# Mutating a minibinder against a Knr4/Smi1-like protein

The binder covers a surface made largely of loops, with a few helix and strand residues among them, where aromatic side chains mix with acidic ones. That surface belongs to a Knr4/Smi1-like domain-containing protein from Bacillota.

Target sequence: MKTFFNNSYGKDEYLDVYPTDEIIQEVETELGYKLPASYIYLMRHAQNGGIPFKESFPANEATSWAEDSIAITGIMGLGRLAACSLCGEFSSEFWESEWGYPKIGVSICDCPSAGHDMIFLDYRECGPDGEPSVVHVDQEANYKITFLAQNFERFIMGLYHNEF

Starting minibinder, 82 residues: MDKRIVEKMKKFAKDPEIRAKIDELYKLVEKLDDDDEEEAEEIVDKLEEIEDEVSKDDKSLLKIIRMFKLLIKKMIEEIKEQ

Structure prediction before any mutation:
């Protein structure tokens, strides 16, 4: 679907070059995790990183940011050139080392809190070569982890636009 | 949310001149009307002013500034489409 990403503002923070097989291999090697096939598919066939039109996902628990949902700003591109790419300036290594986020996998989306909550691929139960779940990590609640979806595909398919 | 983000920006800022500009930003955000494009653009301009003066090595403050600009730009786009 060519209308998944909103390109009217801010895309350059997330958008990286086309993710060739070589780039995917390099990124997975640097991260130490196998990336979900659904993420790779989206990055190759829609756009490699950007800001989706649908920004919200249901949450079964309240967070510091909302009672029944979470919001994202962008999806990290698969690469190392964009600032908000998986291996860019604001990769999971930045969030873990500079902002104290737990080392559970890969930061895959940022949220409209300027870094005070984040969306991670969570590899704790599946291991680095498994299919990770998608979780919300709430820095303001002592990095409380809230389960969102069993995998990245379910997360993307469950996104909706919250009209307030 | 917008005021909370500005408060967090100030926690990362060490330079008194940068802190003073963040105080100016706070006043703009405090006055922001949800459907006033001109006020929102003024906030983006102030954020760009602050960004230009922040040290390249101050990664946390720069990230907050960039994220806040994205939030305000989203608001501007929503105003234009109403």
């Amino acid at each position: 679907m060519k209308t998944f990403f909103n390109n009217s503002y801010g895309k350059d923070e997330y958008l990286d070059v086309y993710p060739t097989d070589e780039i995917i291999q390099e990124v997975e090697t640097e991260l130490g995790y196998k990336l979900p096939a659904s993420y790779i598919y989206l990055m190759r066939h829609a756009q490699n990183g950007g800001i989706p039109f649908k920004e919200s996902f249901p949450a079964n628990e309240a967070t510091s940011w909302a009672e029944d949902s979470i919001a994202i700003t962008g999806i990290m591109g698969l690469g190392r050139l964009a600032a908000c790419s998986l291996c860019g300036e604001f990769s999971s290594e930045f969030w873990e080392s500079e902002w104290g986020y737990p080392k559970i996998g890969v930061s895959i989306c940022d949220c409209p809190s300027a870094g005070h909550d984040m969306i991670f691929l969570d590899y704790r139960e599946c291991g680095p070569d498994g299919e990770p779940s998608v979780v919300h990590v709430d820095q303001e609640a002592n990095y409380k982890i809230t389960f969102l979806a069993q995998n990245f595909e379910r997360f993307i398919m469950g996104l909706y636009h919250n009209e307030f | 949310m917008d005021k909370r983000i500005v408060e967090k920006m100030k926690k990362f800022a060490k330079d008194p001149e940068i802190r003073a500009k963040i105080d100016e930003l706070y006043k703009l955000v405090e006055k922001l009307d949800d459907d006033d494009e001109e006020e929102a653009e003024e906030i983006v301009d102030k954020l760009e002013e602050i960004e230009d003066e922040v040290s390249k090595d101050d990664k946390s403050l720069l990230k907050i500034i960039r994220m806040f600009k994205l939030l305000i730009k989203k608001m501007i786009e929503e105003i234009k489409e109403q």

The binder's helix 4 runs from Trp99 to Tyr9 of the target, while helix 1 reaches the target's Trp65, His116 and Glu140. Nothing here is measured: all structures and effects on binding are model predictions. Each step mutates the parent sequence, meaning the best design so far, and is compared with it.

## Step 1: I5V and R66Y

With I5V and R66Y, computed binding goes down. In helix 1, Val5 settles against the target's Ala114. In helix 4, Tyr66 trades arginine's salt bridge to Glu89 for a hydrogen bond to Glu13 and contact with Phe90. The binder's Lys8 also loses its salt bridge, and neither mutation can be blamed alone.

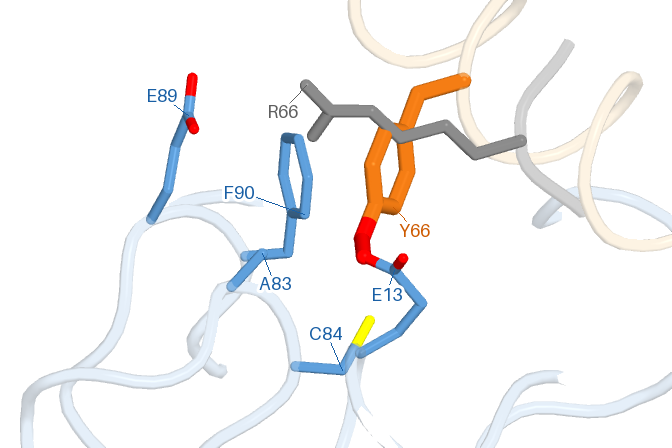
R66Y near the target's Glu13, Glu89 and Phe90, with the old side chain gray, the new one orange and target residues blue. These views use one predicted model apiece and draw its polar contacts as dashes; a bond that most other predictions lack is treated as absent in the text.

## Step 2: M67K

M67K scores far below the parent sequence. Met67, in helix 4, rests against the target's Asp110 and Ala114, whereas the lysine variant cannot be placed reliably. Despite the nearby acid, this site may be too enclosed for a long, charged side chain.

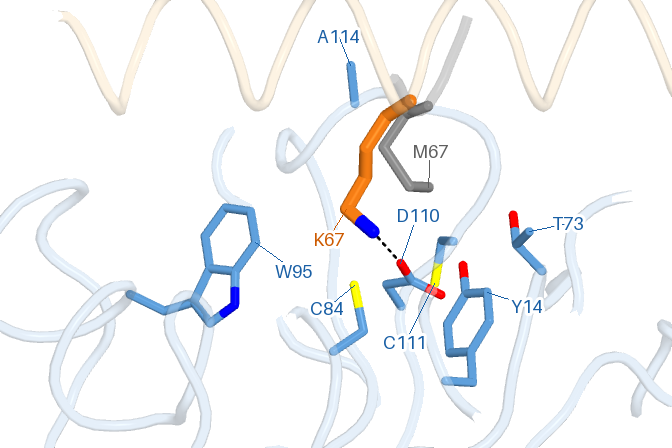
M67K with the target's Asp110, Cys111 and Ala114.

## Step 3: S60T and L71A

Together, S60T and L71A are predicted to weaken binding. Both lie in helix 4. Thr60 still touches the target's Trp99 but lacks serine's hydrogen bond to it, and Ala71 falls short of Pro112, which leucine reaches. Either loss could matter.

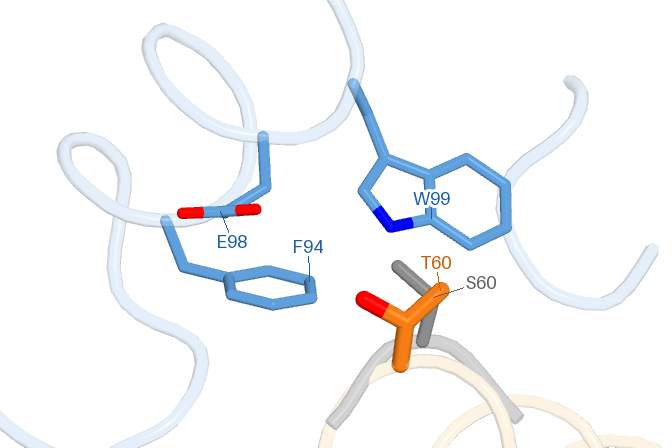
S60T beside the target's Phe94, Glu98 and Trp99.

## Step 4: S60F and E77H

The S60F and E77H pair ranks worse. In the parent sequence, Ser60 meets the target's Trp99 and Glu77, farther along helix 4, meets Tyr9; the variant's placement is uncertain. Phenylalanine cannot make serine's hydrogen bond and may crowd the site, though histidine could contribute too.

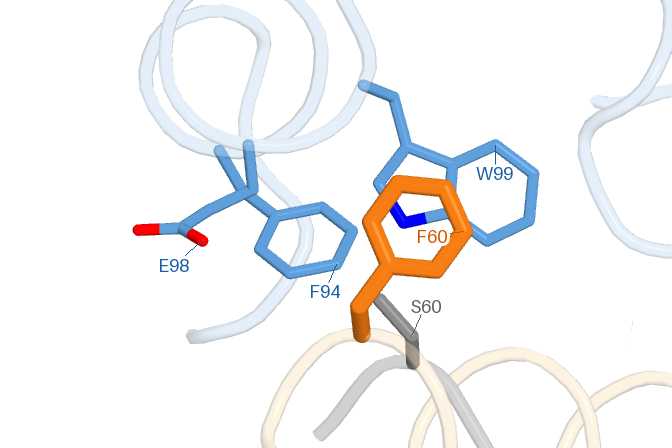
S60F with the target's Phe94, Glu98 and Trp99.

## Step 5: K63D and K73R

K63D with K73R underperforms badly in silico. In helix 4, Lys63 lies against the target's Phe90 and Trp95 and pairs with Asp110, while Lys73 touches Tyr9. No dependable complex emerges. Aspartate is the likelier cause, since it shortens the side chain and would face another acid.

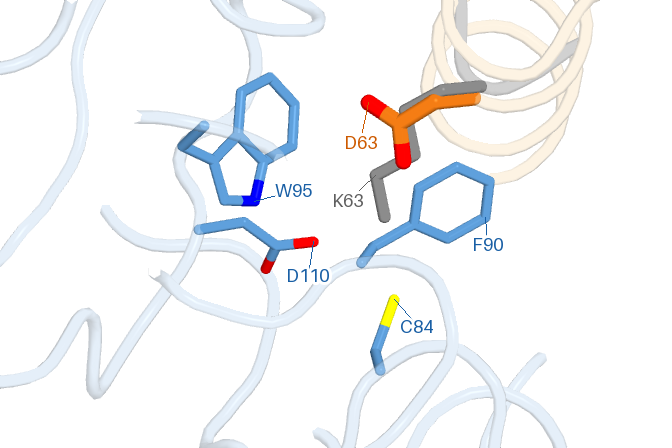
K63D among the target's Phe90, Trp95 and Asp110.

## Step 6: K63S and R66E

Computed binding drops sharply with K63S and R66E. The binding mode is again unresolved. Both mutations remove salt-bridge partners, for the target's Asp110 and Glu89 respectively. Serine probably leaves the aromatic site underfilled, and glutamate may be repelled by nearby acids.

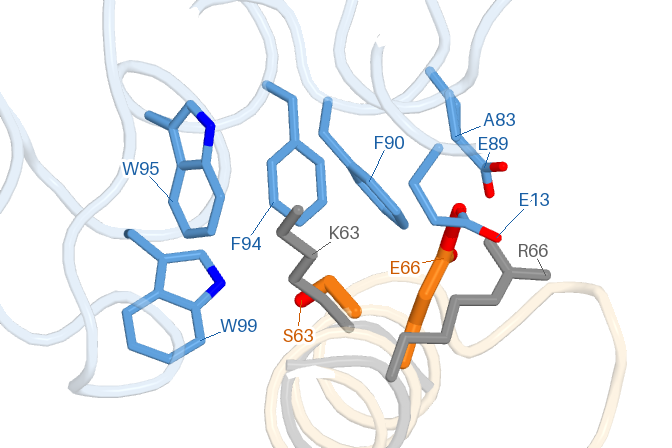
K63S and R66E near the target's Glu13, Glu89, Phe90 and Trp95.

## Step 7: S60D

S60D scores below the parent sequence. Aspartate keeps the hydrogen bond to the target's Trp99 but brings negative charge close to Glu98, and the binder's Lys59 leaves Phe94. Repulsion plausibly explains why the hydrogen bond is not enough.

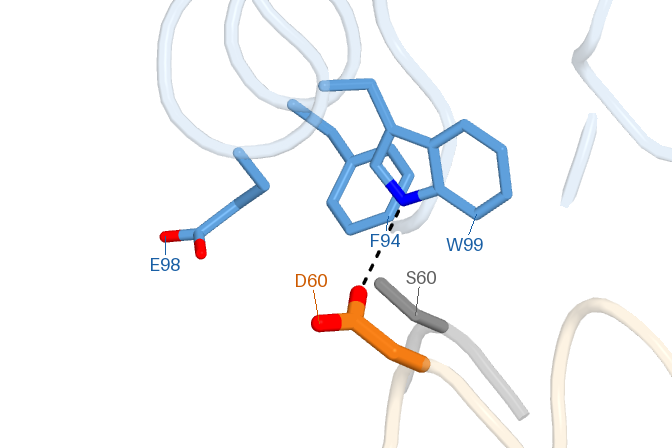
S60D next to the target's Glu98 and Trp99.

## Step 8: M67N and E77Y

M67N and E77Y are predicted to strengthen binding greatly. Asn67 gives up methionine's contact with the target's Asp110 but hydrogen-bonds to the Ala114 backbone, a natural partner for an amide. Tyr77 spreads beyond Tyr9 to Asn6 and Ser8, and the binder's Lys74 gains a salt bridge to Glu55. Either mutation could drive the gain, and both enter the parent sequence.

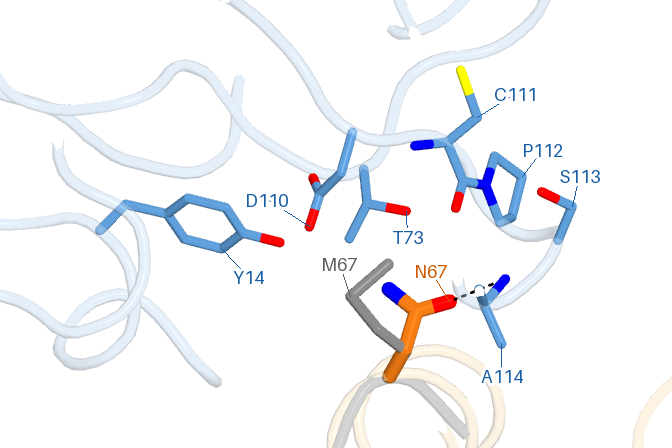
M67N beside the target's Asp110, Cys111 and Ala114.

## Step 9: S60I and K73E

The design carrying S60I and K73E ranks much worse. Ile60 touches the target's Phe94 and Trp99 but cannot hydrogen-bond, and the binder's Ile64 loses Trp99. Glu73 stays on Tyr9, as lysine does. Isoleucine's bulk may disturb the fit, although the charge reversal could also cost something.

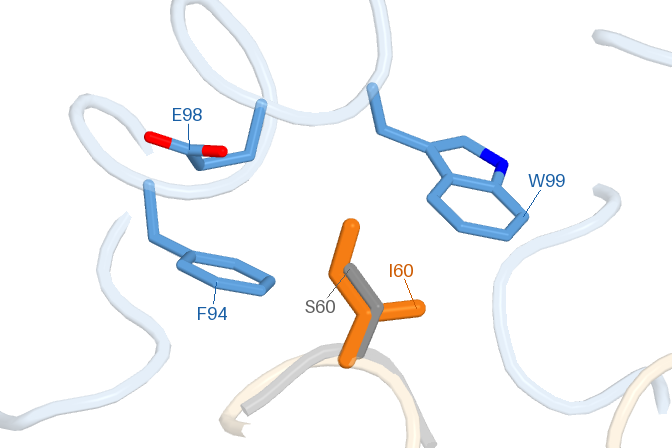
S60I with the target's Phe94 and Trp99.

## Step 10: F12L and K59W

Under F12L and K59W, computed binding falls steeply. In helix 1, Leu12 fails to hold phenylalanine's contact with the target's Trp99. In helix 4, Trp59 meets the same Glu89 and Phe94 as lysine, without its complementary charge. The binder's Lys8 also loses its salt bridge, so several explanations remain open.

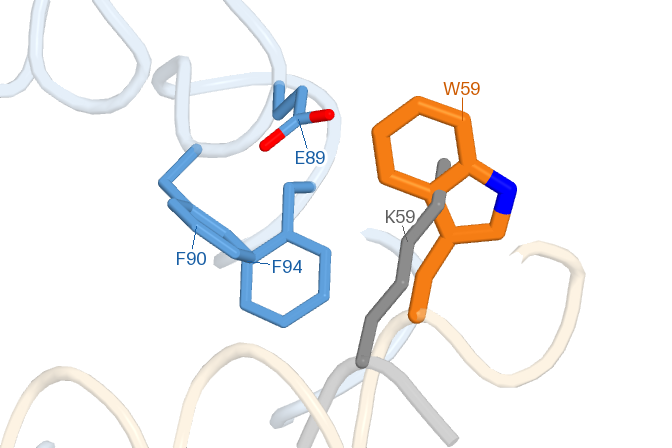
K59W near the target's Glu89, Phe90 and Phe94.

## Step 11: K8Y and R66N

K8Y with R66N outperforms the parent sequence in silico, and both are kept. In helix 1, Tyr8 replaces lysine's salt bridge to the target's Glu140 with packing across Ser113, His116 and Glu140. Asn66 forfeits the Glu89 salt bridge and finds no stable partner, while the binder's Asn67 gains a hydrogen bond to the Cys111 backbone. The broad ring may help, but its effect is not isolated.

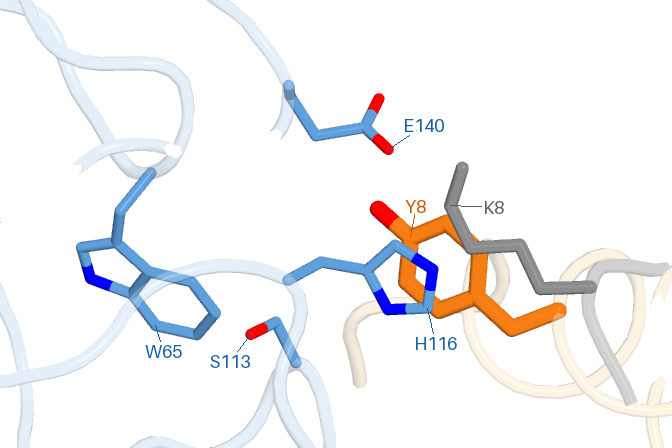
K8Y among the target's Trp65, Ser113, His116 and Glu140.

## Step 12: N67L

On its own, N67L is predicted to weaken binding severely. Leucine still touches the target's Ala114 but cannot hydrogen-bond to the Cys111 backbone. The binder's Lys63, Ile64 and Leu70 lose contacts too. As the two side chains are similar in size, the amide's polarity appears to be what this loop needs.

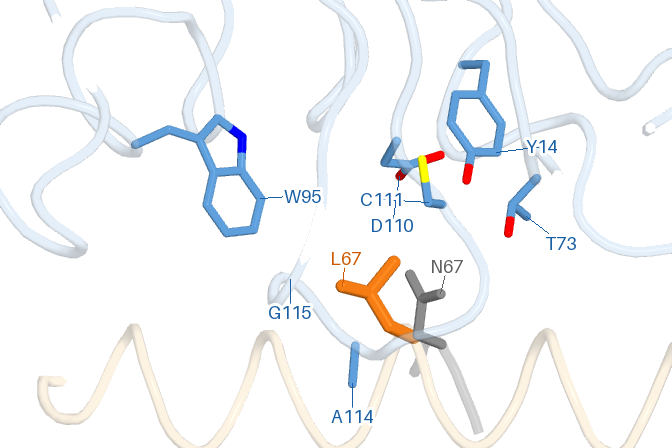
N67L with the target's Asp110, Cys111 and Ala114.

## Step 13: R4V and Y77T

R4V plus Y77T scores far below the parent sequence. They remove the hydrogen bond from helix 1's Arg4 to the target's Ser64 backbone, and the ring that covers Asn6, Ser8 and Tyr9. With no trustworthy arrangement for the variant, contacts cannot show which matters.

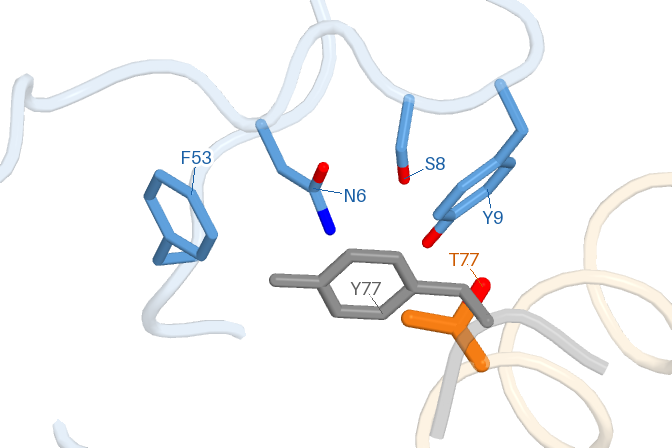
Y77T near the target's Asn6, Ser8 and Tyr9.

## Step 14: K63Y

Computed binding goes up with K63Y, which joins the parent sequence. Tyrosine keeps lysine's contacts with the target's Phe90 and Trp95, extends to Ala114 and Gly115, and replaces the Asp110 salt bridge with a hydrogen bond. Helix 1 also gains contacts with Trp65 and Ala114. A ring with a polar tip seems to serve both the aromatic and acidic sides of this site.

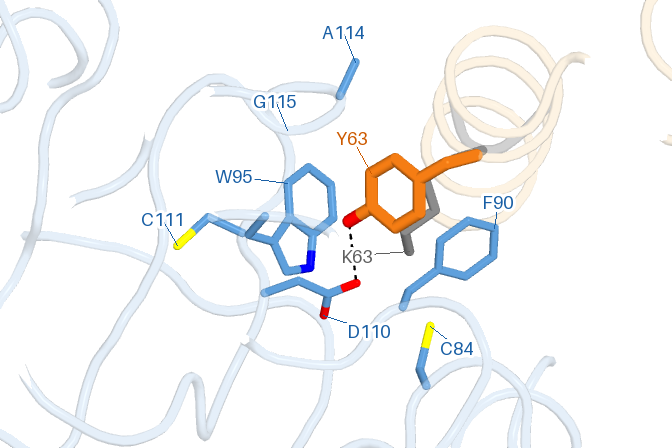
K63Y among the target's Phe90, Trp95, Asp110, Ala114 and Gly115.

## Step 15: L71N and Y77F

L71N and Y77F rank about level with the parent sequence and are not retained. Asn71 hydrogen-bonds to the backbone of the target's Pro112, a residue leucine only grazes. Phe77 keeps tyrosine's partners and adds Phe53. These extra contacts bring no net predicted gain.

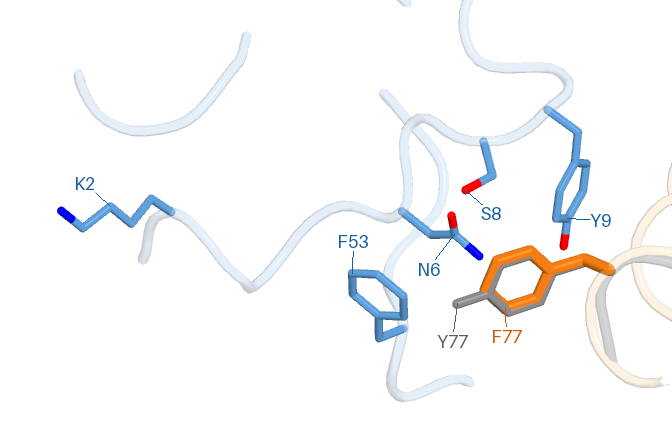
Y77F with the target's Asn6, Ser8, Tyr9 and Phe53.

## Step 16: K59H and K73S

With K59H and K73S, computed binding barely moves, so the parent sequence stands. His59 hydrogen-bonds to the target's Glu89 and stays against Phe94, while Ser73 still touches Tyr9. Neither lysine appears essential.

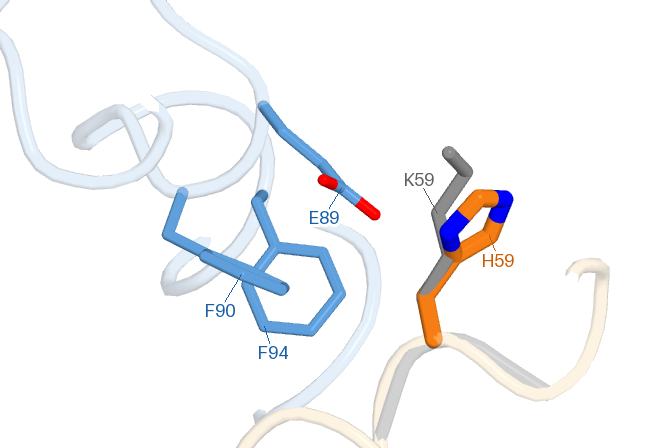
K59H beside the target's Glu89 and Phe94.

## Step 17: I5L and Y77A

I5L with Y77A scores about the same and is not adopted. Leu5 meets the target's Ser113 instead of Ala114. Ala77 retains only Tyr9, while the binder's Leu70 gains Tyr9 and Asn67 bonds to the Ser113 backbone. The ring at 77 therefore looks dispensable, unless these changes compensate for it.

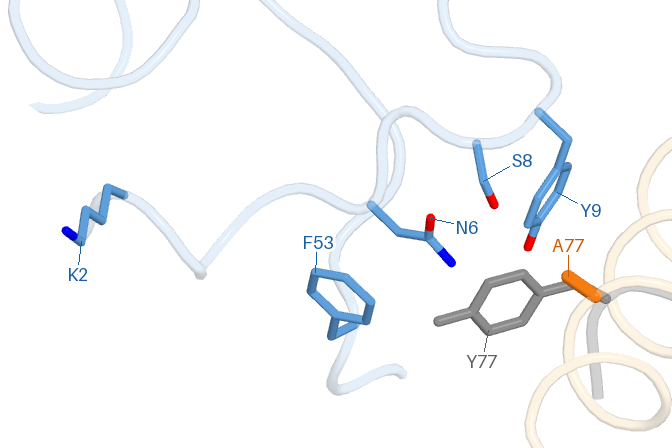
Y77A near the target's Asn6, Ser8 and Tyr9.

## The design with K8Y, K63Y, R66N, M67N and E77Y

The best design comes from step 14. It ranks far better than the start, and its interface is predicted with confidence. In this model, Tyr8 hydrogen-bonds to the target's Glu140 and Asn66 to Glu13.

Final sequence: MDKRIVEYMKKFAKDPEIRAKIDELYKLVEKLDDDDEEEAEEIVDKLEEIEDEVSKDDKSLLYIINNFKLLIKKMIYEIKEQ

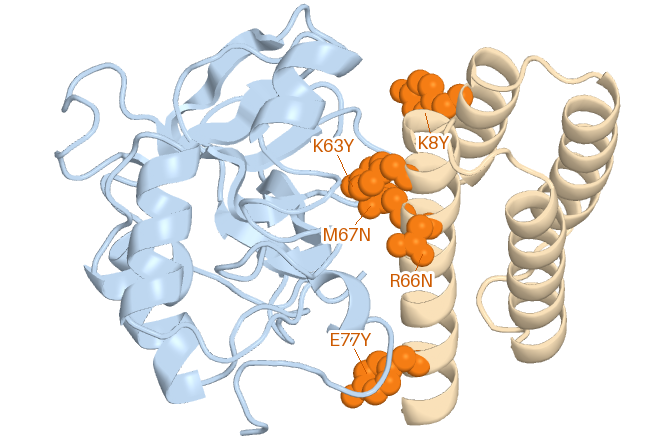
The final complex, with the target pale blue, the binder pale orange and side chains that differ from the start as orange spheres.

## What the target wants

The predictions favor a helix anchored at binder positions 63 and 67, where single mutations give the clearest evidence. Position 63 suits tyrosine, which packs against the target's Phe90 and Trp95 and bonds to Asp110. Position 67 suits asparagine, whose amide engages the backbone of Cys111 and Ala114.

The models also favor the small, neutral Ser60 against the target's Trp99, since every design replacing it ranks worse. Tyr8 and Phe12 on helix 1 are worth keeping, though they are tested only in paired changes. The binder's Ile64, Leu70 and Lys74 make further contacts but are never varied. Positions 5, 59, 71, 73 and 77 tolerate some substitutions, and 66 does not need its salt bridge.

The predictions argue against leucine or lysine at 67 and aspartate at 60. With less certainty, they also disfavor bulky side chains at 60 and short ones at 63.